Student: An arginine stands out on this face of bacterial inosine-5'-monophosphate dehydrogenase, offering a positive charge beside a hydrophobic patch. How does this 64-residue minibinder meet it?

Target: MHVSEIMTRDVHLVTPNDSIRDVARQMAENDIGFLPVEDHDRLVGMVTDRDIVVRGVADGLDPQAKVRDVMTTDVKYCFEDEEVDDVARNMGDIQVRRLPVVNRDKRLVGIVSLADAAREQPAAAGTGLKGVTMPGGEHNQSERH

Starting binder: SPTEREKEETRQAHRRIGRAQGFAPADIEEVLRAFAKLGFSTIIGMILLVYFTPQEIIALLRKR

This is the structural model for those sequences.
């Protein structure tokens, strides 16, 4: 079973040039604490409500500051064609409950949750709570230096 | 799930922030009622209070 068969496809996302005020609006409107950041059809980061507090509010940034100024660029993700069992184990290893899903061109195509994996693959989800490494790795995003 | 004590501590933290932002007391209480109805976390509520006016917060949440 591939991740694409169980992932949520209706994904709210932002761009690096969006303001942190607009991100906060989307978080509140959609009752979500994190948003993937896409630039030129590529996943380039994640922004969380904690990022806005710690890197925005705490540093005195005004509400028009850009998502790129607060976002996390070491993005962990999986591919849509990976096996659910493998991804569930990896999510446990890196201690995440939700993971962006990309295609092989690194375009965001969905979000997978450990809860969704548990409904389809209960044994793999239990192993995933113990831990594994993230497939497809953040290294590709952070190796520009 | 947050306890009733944790919910009250969150309301008091948000109330302090609203006062520091200069919100009128009635506006603070209206915003806090909206937050309680929607179950906002301390973090999202704080961000809204810092970056939006009371009227903007209410308008944004009314659509939910």
């Amino acid at each position: 079973m591939h991740v694409s068969e169980i992932m949520t496809r209706d994904v709210h996302l932002v761009t690096p040039n969006d303001s942190i005020r607009d991100v906060a609006r989307q978080m509140a409107e959609n009752d979500i604490g994190f948003l993937p950041v896409e630039d030129h059809d590529r996943l380039v980061g994640m922004v969380t409500d904690r990022d806005i507090v710690v890197r925005g509010v705490a540093d005195g940034l005004d509400p028009q500051a850009k998502v790129r100024d607060v976002m996390t660029t070491d993005v962990k993700y999986c591919f849509e064609d990976e096996e659910v069992d493998d991804v569930a184990r990896n999510m446990g290893d890196i201690q995440v409950r939700r993971l962006p899903v990309v295609n092989r061109d690194k375009r965001l195509v969905g979000i997978v949750s450990l809860a969704d994996a548990a409904r389809e693959q209960p044994a793999a989800a239990g192993t995933g709570l113990k831990g594994v490494t993230m497939p497809g790795g953040e290294h590709n995003q952070s190796e520009r230096h | 799930s947050p306890t009733e004590r944790e919910k009250e501590e969150t309301r008091q933290a948000h109330r302090r922030i609203g006062r520091a932002q200069g919100f009128a007391p009635a506006d603070i209480e209206e915003v806090l009622r909206a937050f309680a109805k929607l179950g906002f976390s301390t973090i999202i509520g704080m961000i809204l209070l810092v970056y939006f006016t009371p009227q903007e917060i209410i308008a944004l949440l009314r659509k939910r």

Tutor: That is target R21, which forms a salt bridge with binder E56. The binder's third helix lies across target A28, I52, V53 and V57, while its fourth helix and tail reach target R25, E29 and D31. All structures and changes in binding here come from a computer model's assessment of predicted interfaces, not from measurement.

Student: What does L60A, in the binder's fourth helix, do?

Tutor: The calculation disfavors it. Leucine rests against target R25, A28 and E29, whereas alanine only grazes E29. Binder Y51 gains packing against target R21, but that apparently cannot make up for the lost hydrocarbon surface.

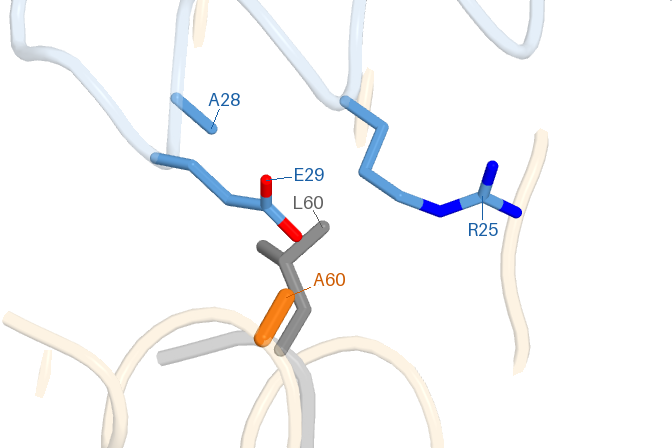
L60A near target R25, A28 and E29, with the old side chain gray, the new one orange and target residues blue. Here and below, any dashes link polar atoms that lie close in one sampled model; a bond that most other predictions lack is treated as absent in the text.

Student: How about E56P+R64K, in the fourth helix and the tail?

Tutor: The pair is predicted to be very harmful. Before, binder E56 pairs with target R21, and binder R64 with target D31; afterward, the binder cannot be placed reliably. Proline removes a charge and can distort a helix, though either substitution could be responsible.

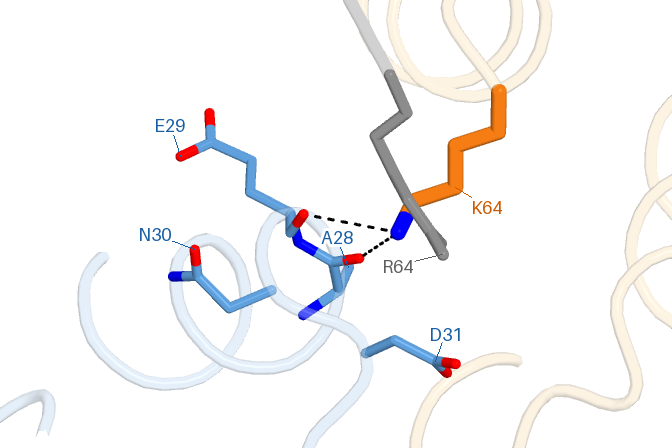
R64K beside target A28, E29, N30 and D31.

Student: And changing only the tail, with R64W?

Tutor: That is strongly disfavored. Besides its salt bridge, the arginine hydrogen-bonds to the backbone of target A28 and leans on E29 and D31. Tryptophan yields no dependable complex, perhaps because a neutral ring poorly complements this acidic patch.

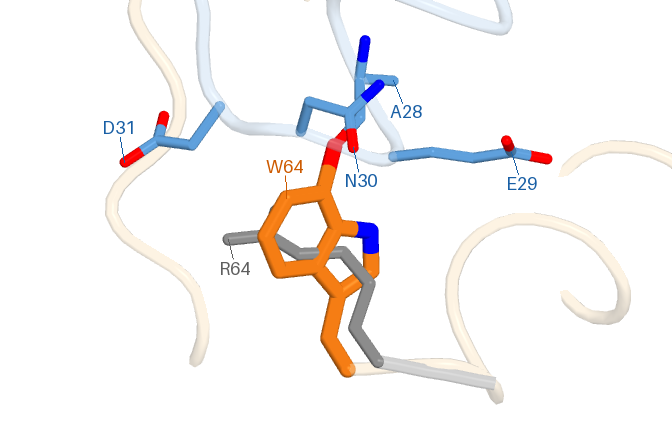
R64W beside target A28, E29, N30 and D31.

Student: What happens with I47K, in the third helix?

Tutor: The calculation heavily disfavors it. Isoleucine sits against target D49, I52 and V53, and with lysine the binding arrangement becomes uncertain. Burying a charge beside two hydrophobic residues probably costs more than the nearby aspartate can repay.

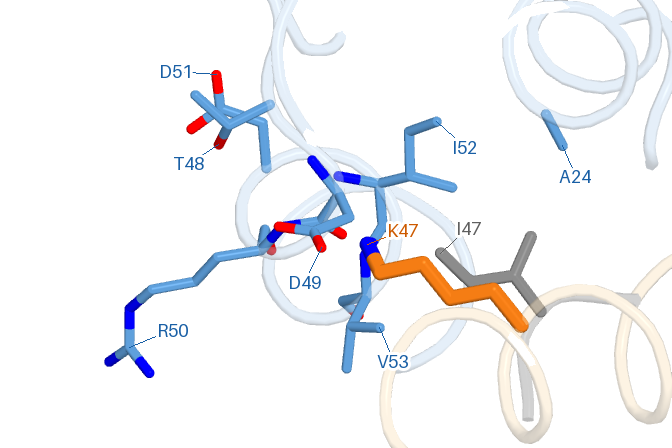
I47K, laid onto the earlier design's pose, among target A24, D49, I52 and V53.

Student: Back in the fourth helix, what about L60I?

Tutor: It is predicted to be helpful, so this becomes the best design so far. Of leucine's partners, isoleucine keeps only target R25, while binder R64 gains packing against target A28. The different branching may let the tail settle better, but the contacts do not clearly explain the gain.

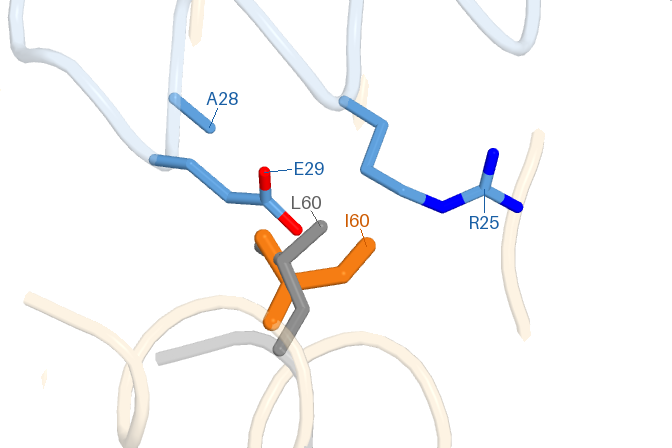
L60I next to target R25, A28 and E29.

Student: With that carried forward, how does I60E fare?

Tutor: It is strongly disfavored. Isoleucine lies along target R25, and although glutamate might seem a natural partner for arginine, no convincing complex emerges. Taken with alanine, this suggests the position needs nonpolar bulk. Target E29 may also repel the new charge.

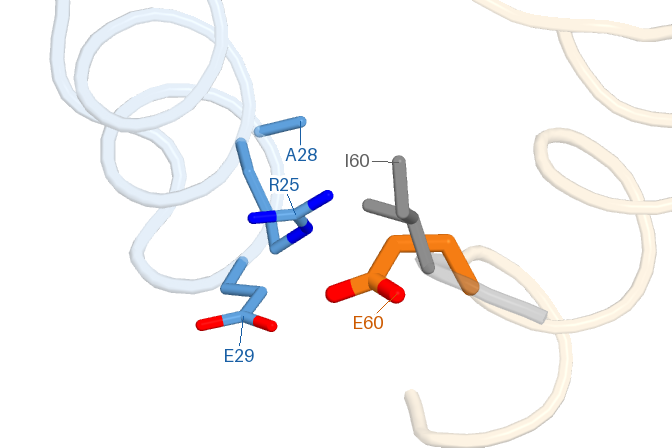
I60E next to target R25, A28 and E29.

Student: What about Y51L, at the end of the third helix?

Tutor: It is predicted to be harmless, about level with the best design so far, which keeps tyrosine. That side chain touches target I20, V57 and P63 and hydrogen-bonds to the backbone of L61. Leucine touches target I20 and R21 and retains the bond from its own backbone to R21. That seems sufficient, even with some packing lost at binder I44 and R64.

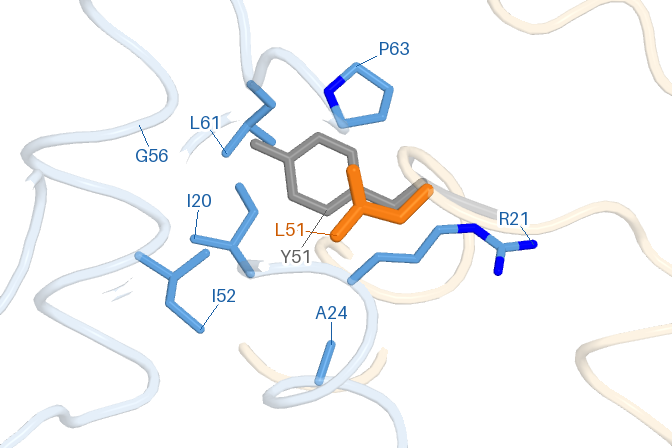
Y51L among target I20, R21, L61 and P63.

Student: And Y51W+F52A, which includes the following loop residue?

Tutor: The calculation strongly disfavors this combination. Binder F52 originally covers target R21 and R25, next to the tyrosine's site, and the variant has no trustworthy placement. Tryptophan might crowd that site or alanine might leave a gap; this trial cannot separate them.

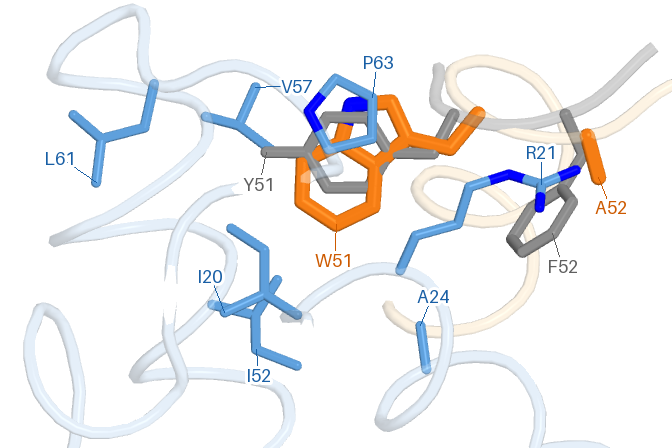
Y51W+F52A with target I20, R21, V57, L61 and P63.

Student: What does E56Y do in the fourth helix?

Tutor: It is predicted to be very harmful. Tyrosine lies against target R21 and R25, but the salt bridge to R21 is gone. So are binder Y51's backbone bond to R21 and the packing of binder F52 and K63 on target R25 and E29, respectively. Glutamate may hold the arginine in position for its neighbors.

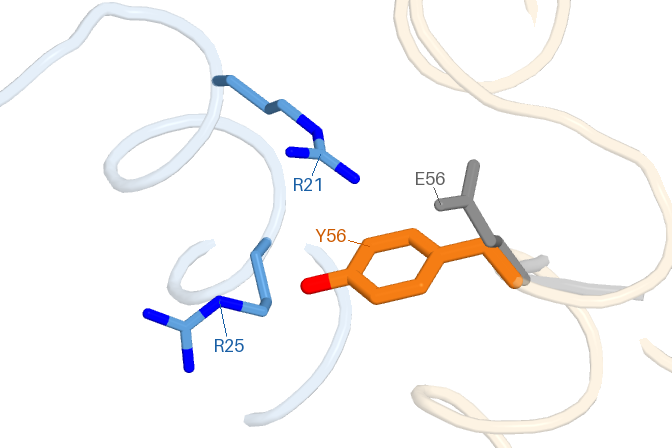
E56Y facing target R21 and R25.

Student: Suppose the tail changes too, in E56Y+R64N?

Tutor: That is also heavily disfavored, and the model cannot settle on a complex. Neither new side chain has the charge for the former salt bridges to target R21 and D31. Since E56Y alone fares badly, asparagine's share is unclear.

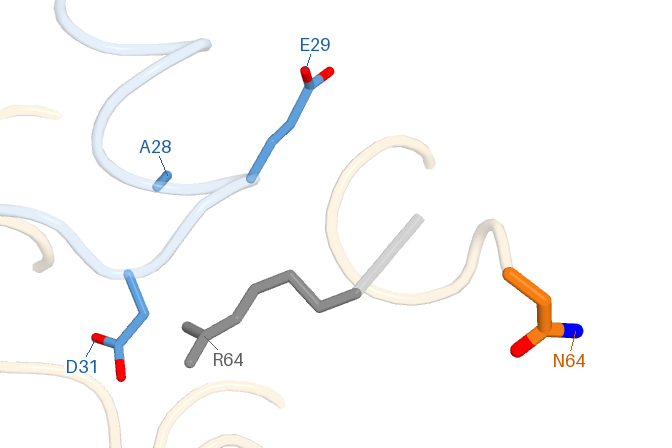
R64N, laid onto the earlier design's pose, near target A28, E29 and D31.

Student: How does Y51K compare with the best design so far?

Tutor: The calculation disfavors it by a wide margin. Tyrosine's contacts around target I20, V57 and P63 give way to an uncertain placement. Because leucine is tolerated, the likely trouble is a positive charge in a nonpolar site beside target R21, more than the missing ring.

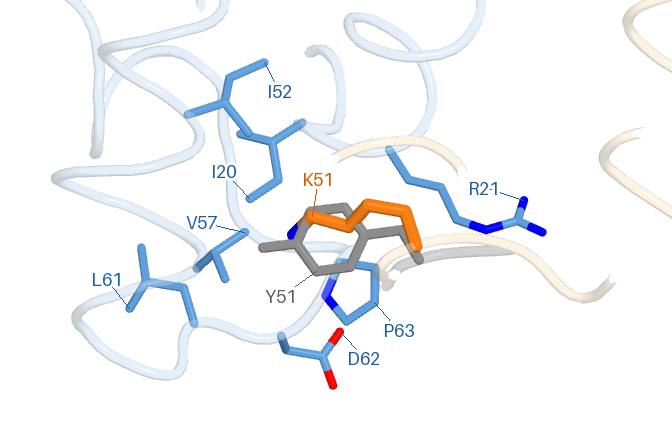
Y51K, laid onto the earlier design's pose, among target I20, R21, V57 and P63.

Student: What about F52W, in the loop?

Tutor: It is predicted to be very harmful. Tryptophan keeps phenylalanine's packing against target R21 and R25 and adds a hydrogen bond to the R21 backbone. However, binder R64 loses its hydrogen bond and packing with target A28. The larger ring may shift the binder, though the contacts hardly explain so large a penalty.

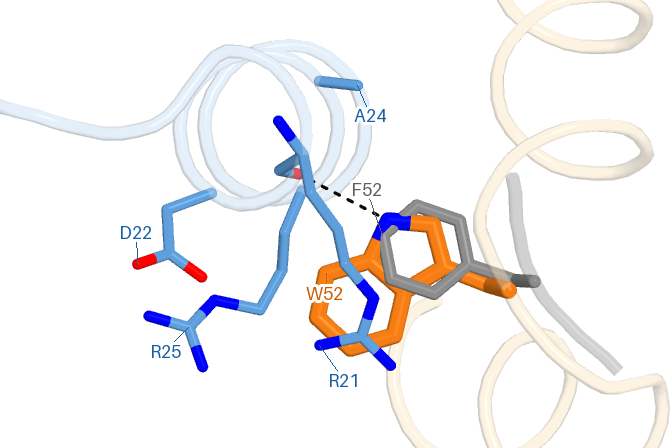
F52W against target R21, D22, A24 and R25.

Student: And F52I at the same position?

Tutor: Again, strongly disfavored. Isoleucine touches target A24 and R25 but leaves R21. Binder I47, L48 and Y51 gain contacts, while binder I44 loses target M27 and A28, and binder K63 loses target E29. With both larger and smaller replacements faring poorly, phenylalanine's particular shape appears to matter.

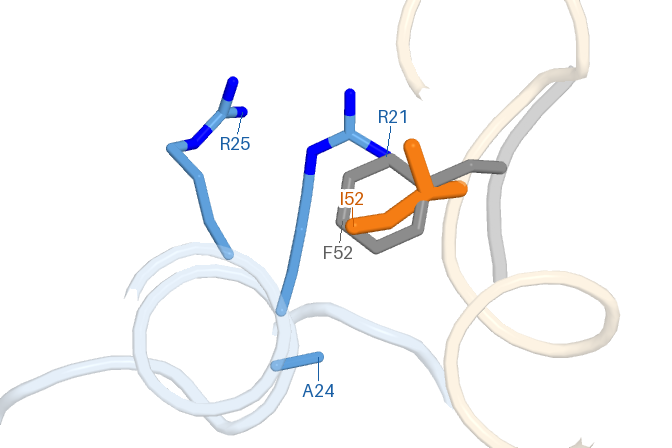
F52I against target R21, A24 and R25.

Student: What comes of I43E+I44Q, early in the third helix?

Tutor: Together they are predicted to do considerable harm. Both isoleucines touch target D49, and binder I44 also reaches target M27 and A28. Glutamate meets target V53 instead, glutamine just brushes D49, and binder K63 loses target E29. Repulsion from D49 and lost hydrophobic packing are both plausible causes.

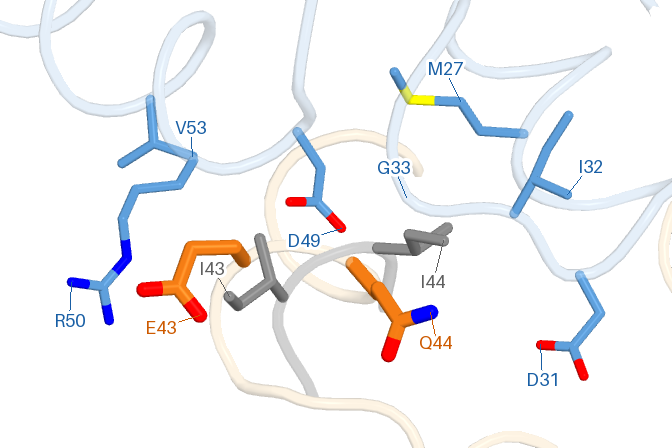
I43E+I44Q near target M27, D49, R50 and V53.

Student: What about I44M by itself?

Tutor: The calculation favors it, and it joins L60I in the best design so far. Methionine keeps target M27 and trades A28 and D49 for A24, while binder R64 loses its packing on target A28. A flexible, unbranched chain may fit this nonpolar patch more comfortably.

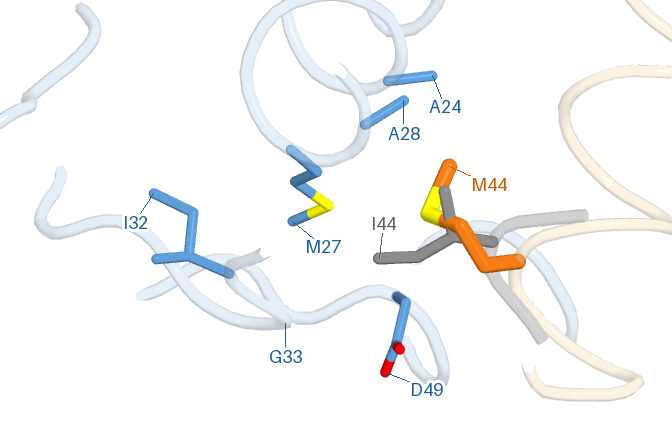
I44M among target A24, M27, A28 and D49.

Student: How does M46Q+I47R fare, in the middle of the third helix?

Tutor: It is strongly disfavored by the calculation. Binder M46 and I47 both rest on target V53, with the isoleucine also meeting target D49 and I52, and the variant has no reliable placement. The result echoes I47K, suggesting that a positive charge is unwelcome here, although glutamine may contribute too.

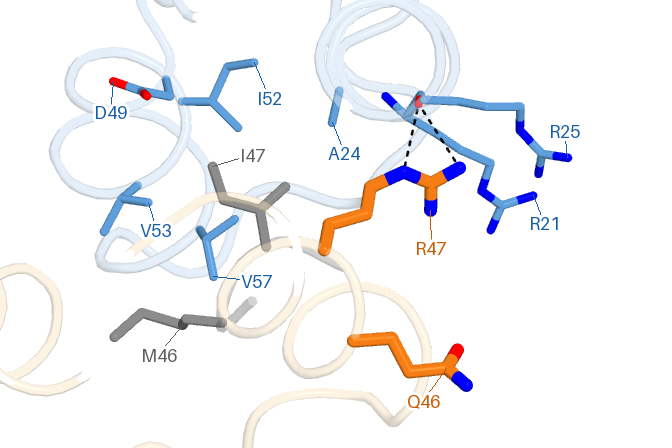
M46Q+I47R near target D49, I52, V53 and V57.

Student: Farther along that helix, what does V50N do?

Tutor: It is predicted to make little difference, so valine stays. Both side chains touch target V57. Binder Y51 gains a hydrogen bond to that residue's backbone and binder M44 reaches target A28, but binder M46 loses target V53. These changes may roughly cancel.

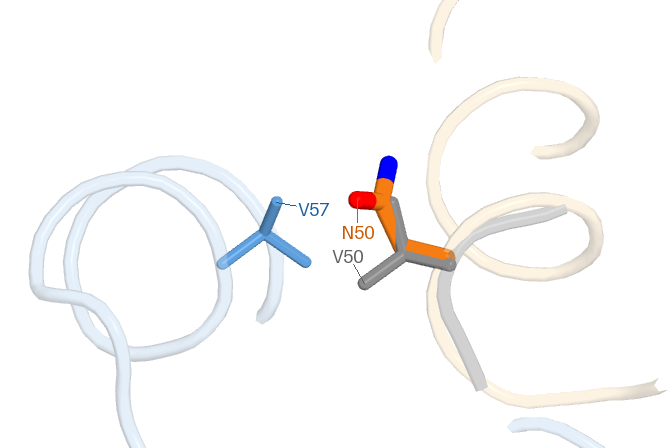
V50N beside target V57, with the old binder laid onto the new pose.

Student: What about F40V+M46V, one in the loop before the third helix and one within it?

Tutor: The pair is predicted to be helpful, and both enter the best design so far. Phenylalanine touches target A28, whereas binder V40 has no consistent partner. Methionine lies against target V53, whereas binder V46 only skims target V57. Meanwhile, binder M44 exchanges target A24 for A28. Smaller side chains might let the helix seat better, but the contacts do not explain the gain, and neither substitution can be credited alone.

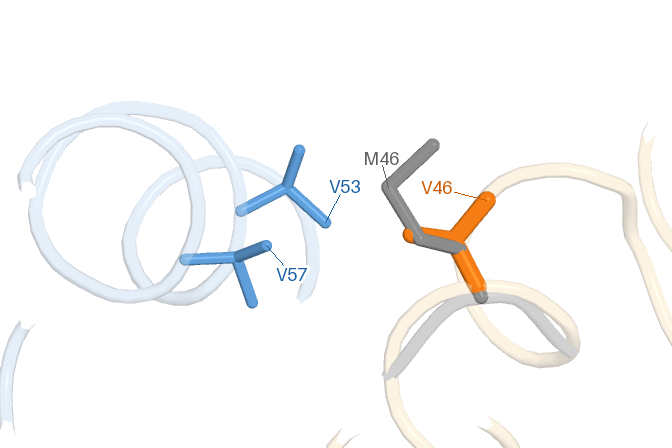
M46V near target V53 and V57.

Student: Which design comes out best overall?

Tutor: The one carrying F40V+I44M+M46V+L60I. The calculation favors it over the start by a wide margin, and its interface is predicted with confidence.

Final binder: SPTEREKEETRQAHRRIGRAQGFAPADIEEVLRAFAKLGVSTIMGVILLVYFTPQEIIAILRKR

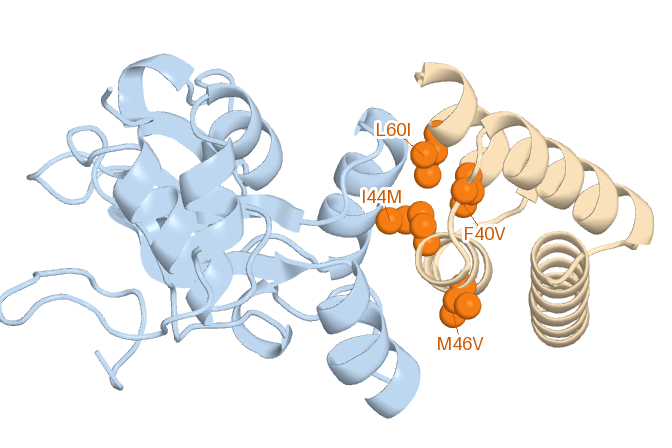
The whole final complex, with the target pale blue, the binder pale orange and the side chains that differ from the start as orange spheres.

Student: So what does this target want from a binder?

Tutor: The predictions favor a hydrophobic center flanked by complementary charges. On the binder, that means methionine at 44 against target M27 and A28, isoleucine at 47 against target I52 and V53, and tyrosine or leucine at 51 beside target I20. Shape seems especially important along target R25, where phenylalanine is preferred at binder position 52 and isoleucine at 60. For the charges, binder E56 pairs with target R21, while binder K63 and R64 pair with target E29 and D31.

There is more freedom at binder position 50, which accepts valine or asparagine, and at 40 and 46, where valines are favored together. The predictions argue against placing charges at 47, 51 or 60, shrinking 60 to alanine, resizing the side chain at 52, making 43 and 44 both polar, or giving up the salt bridges to target R21 and D31.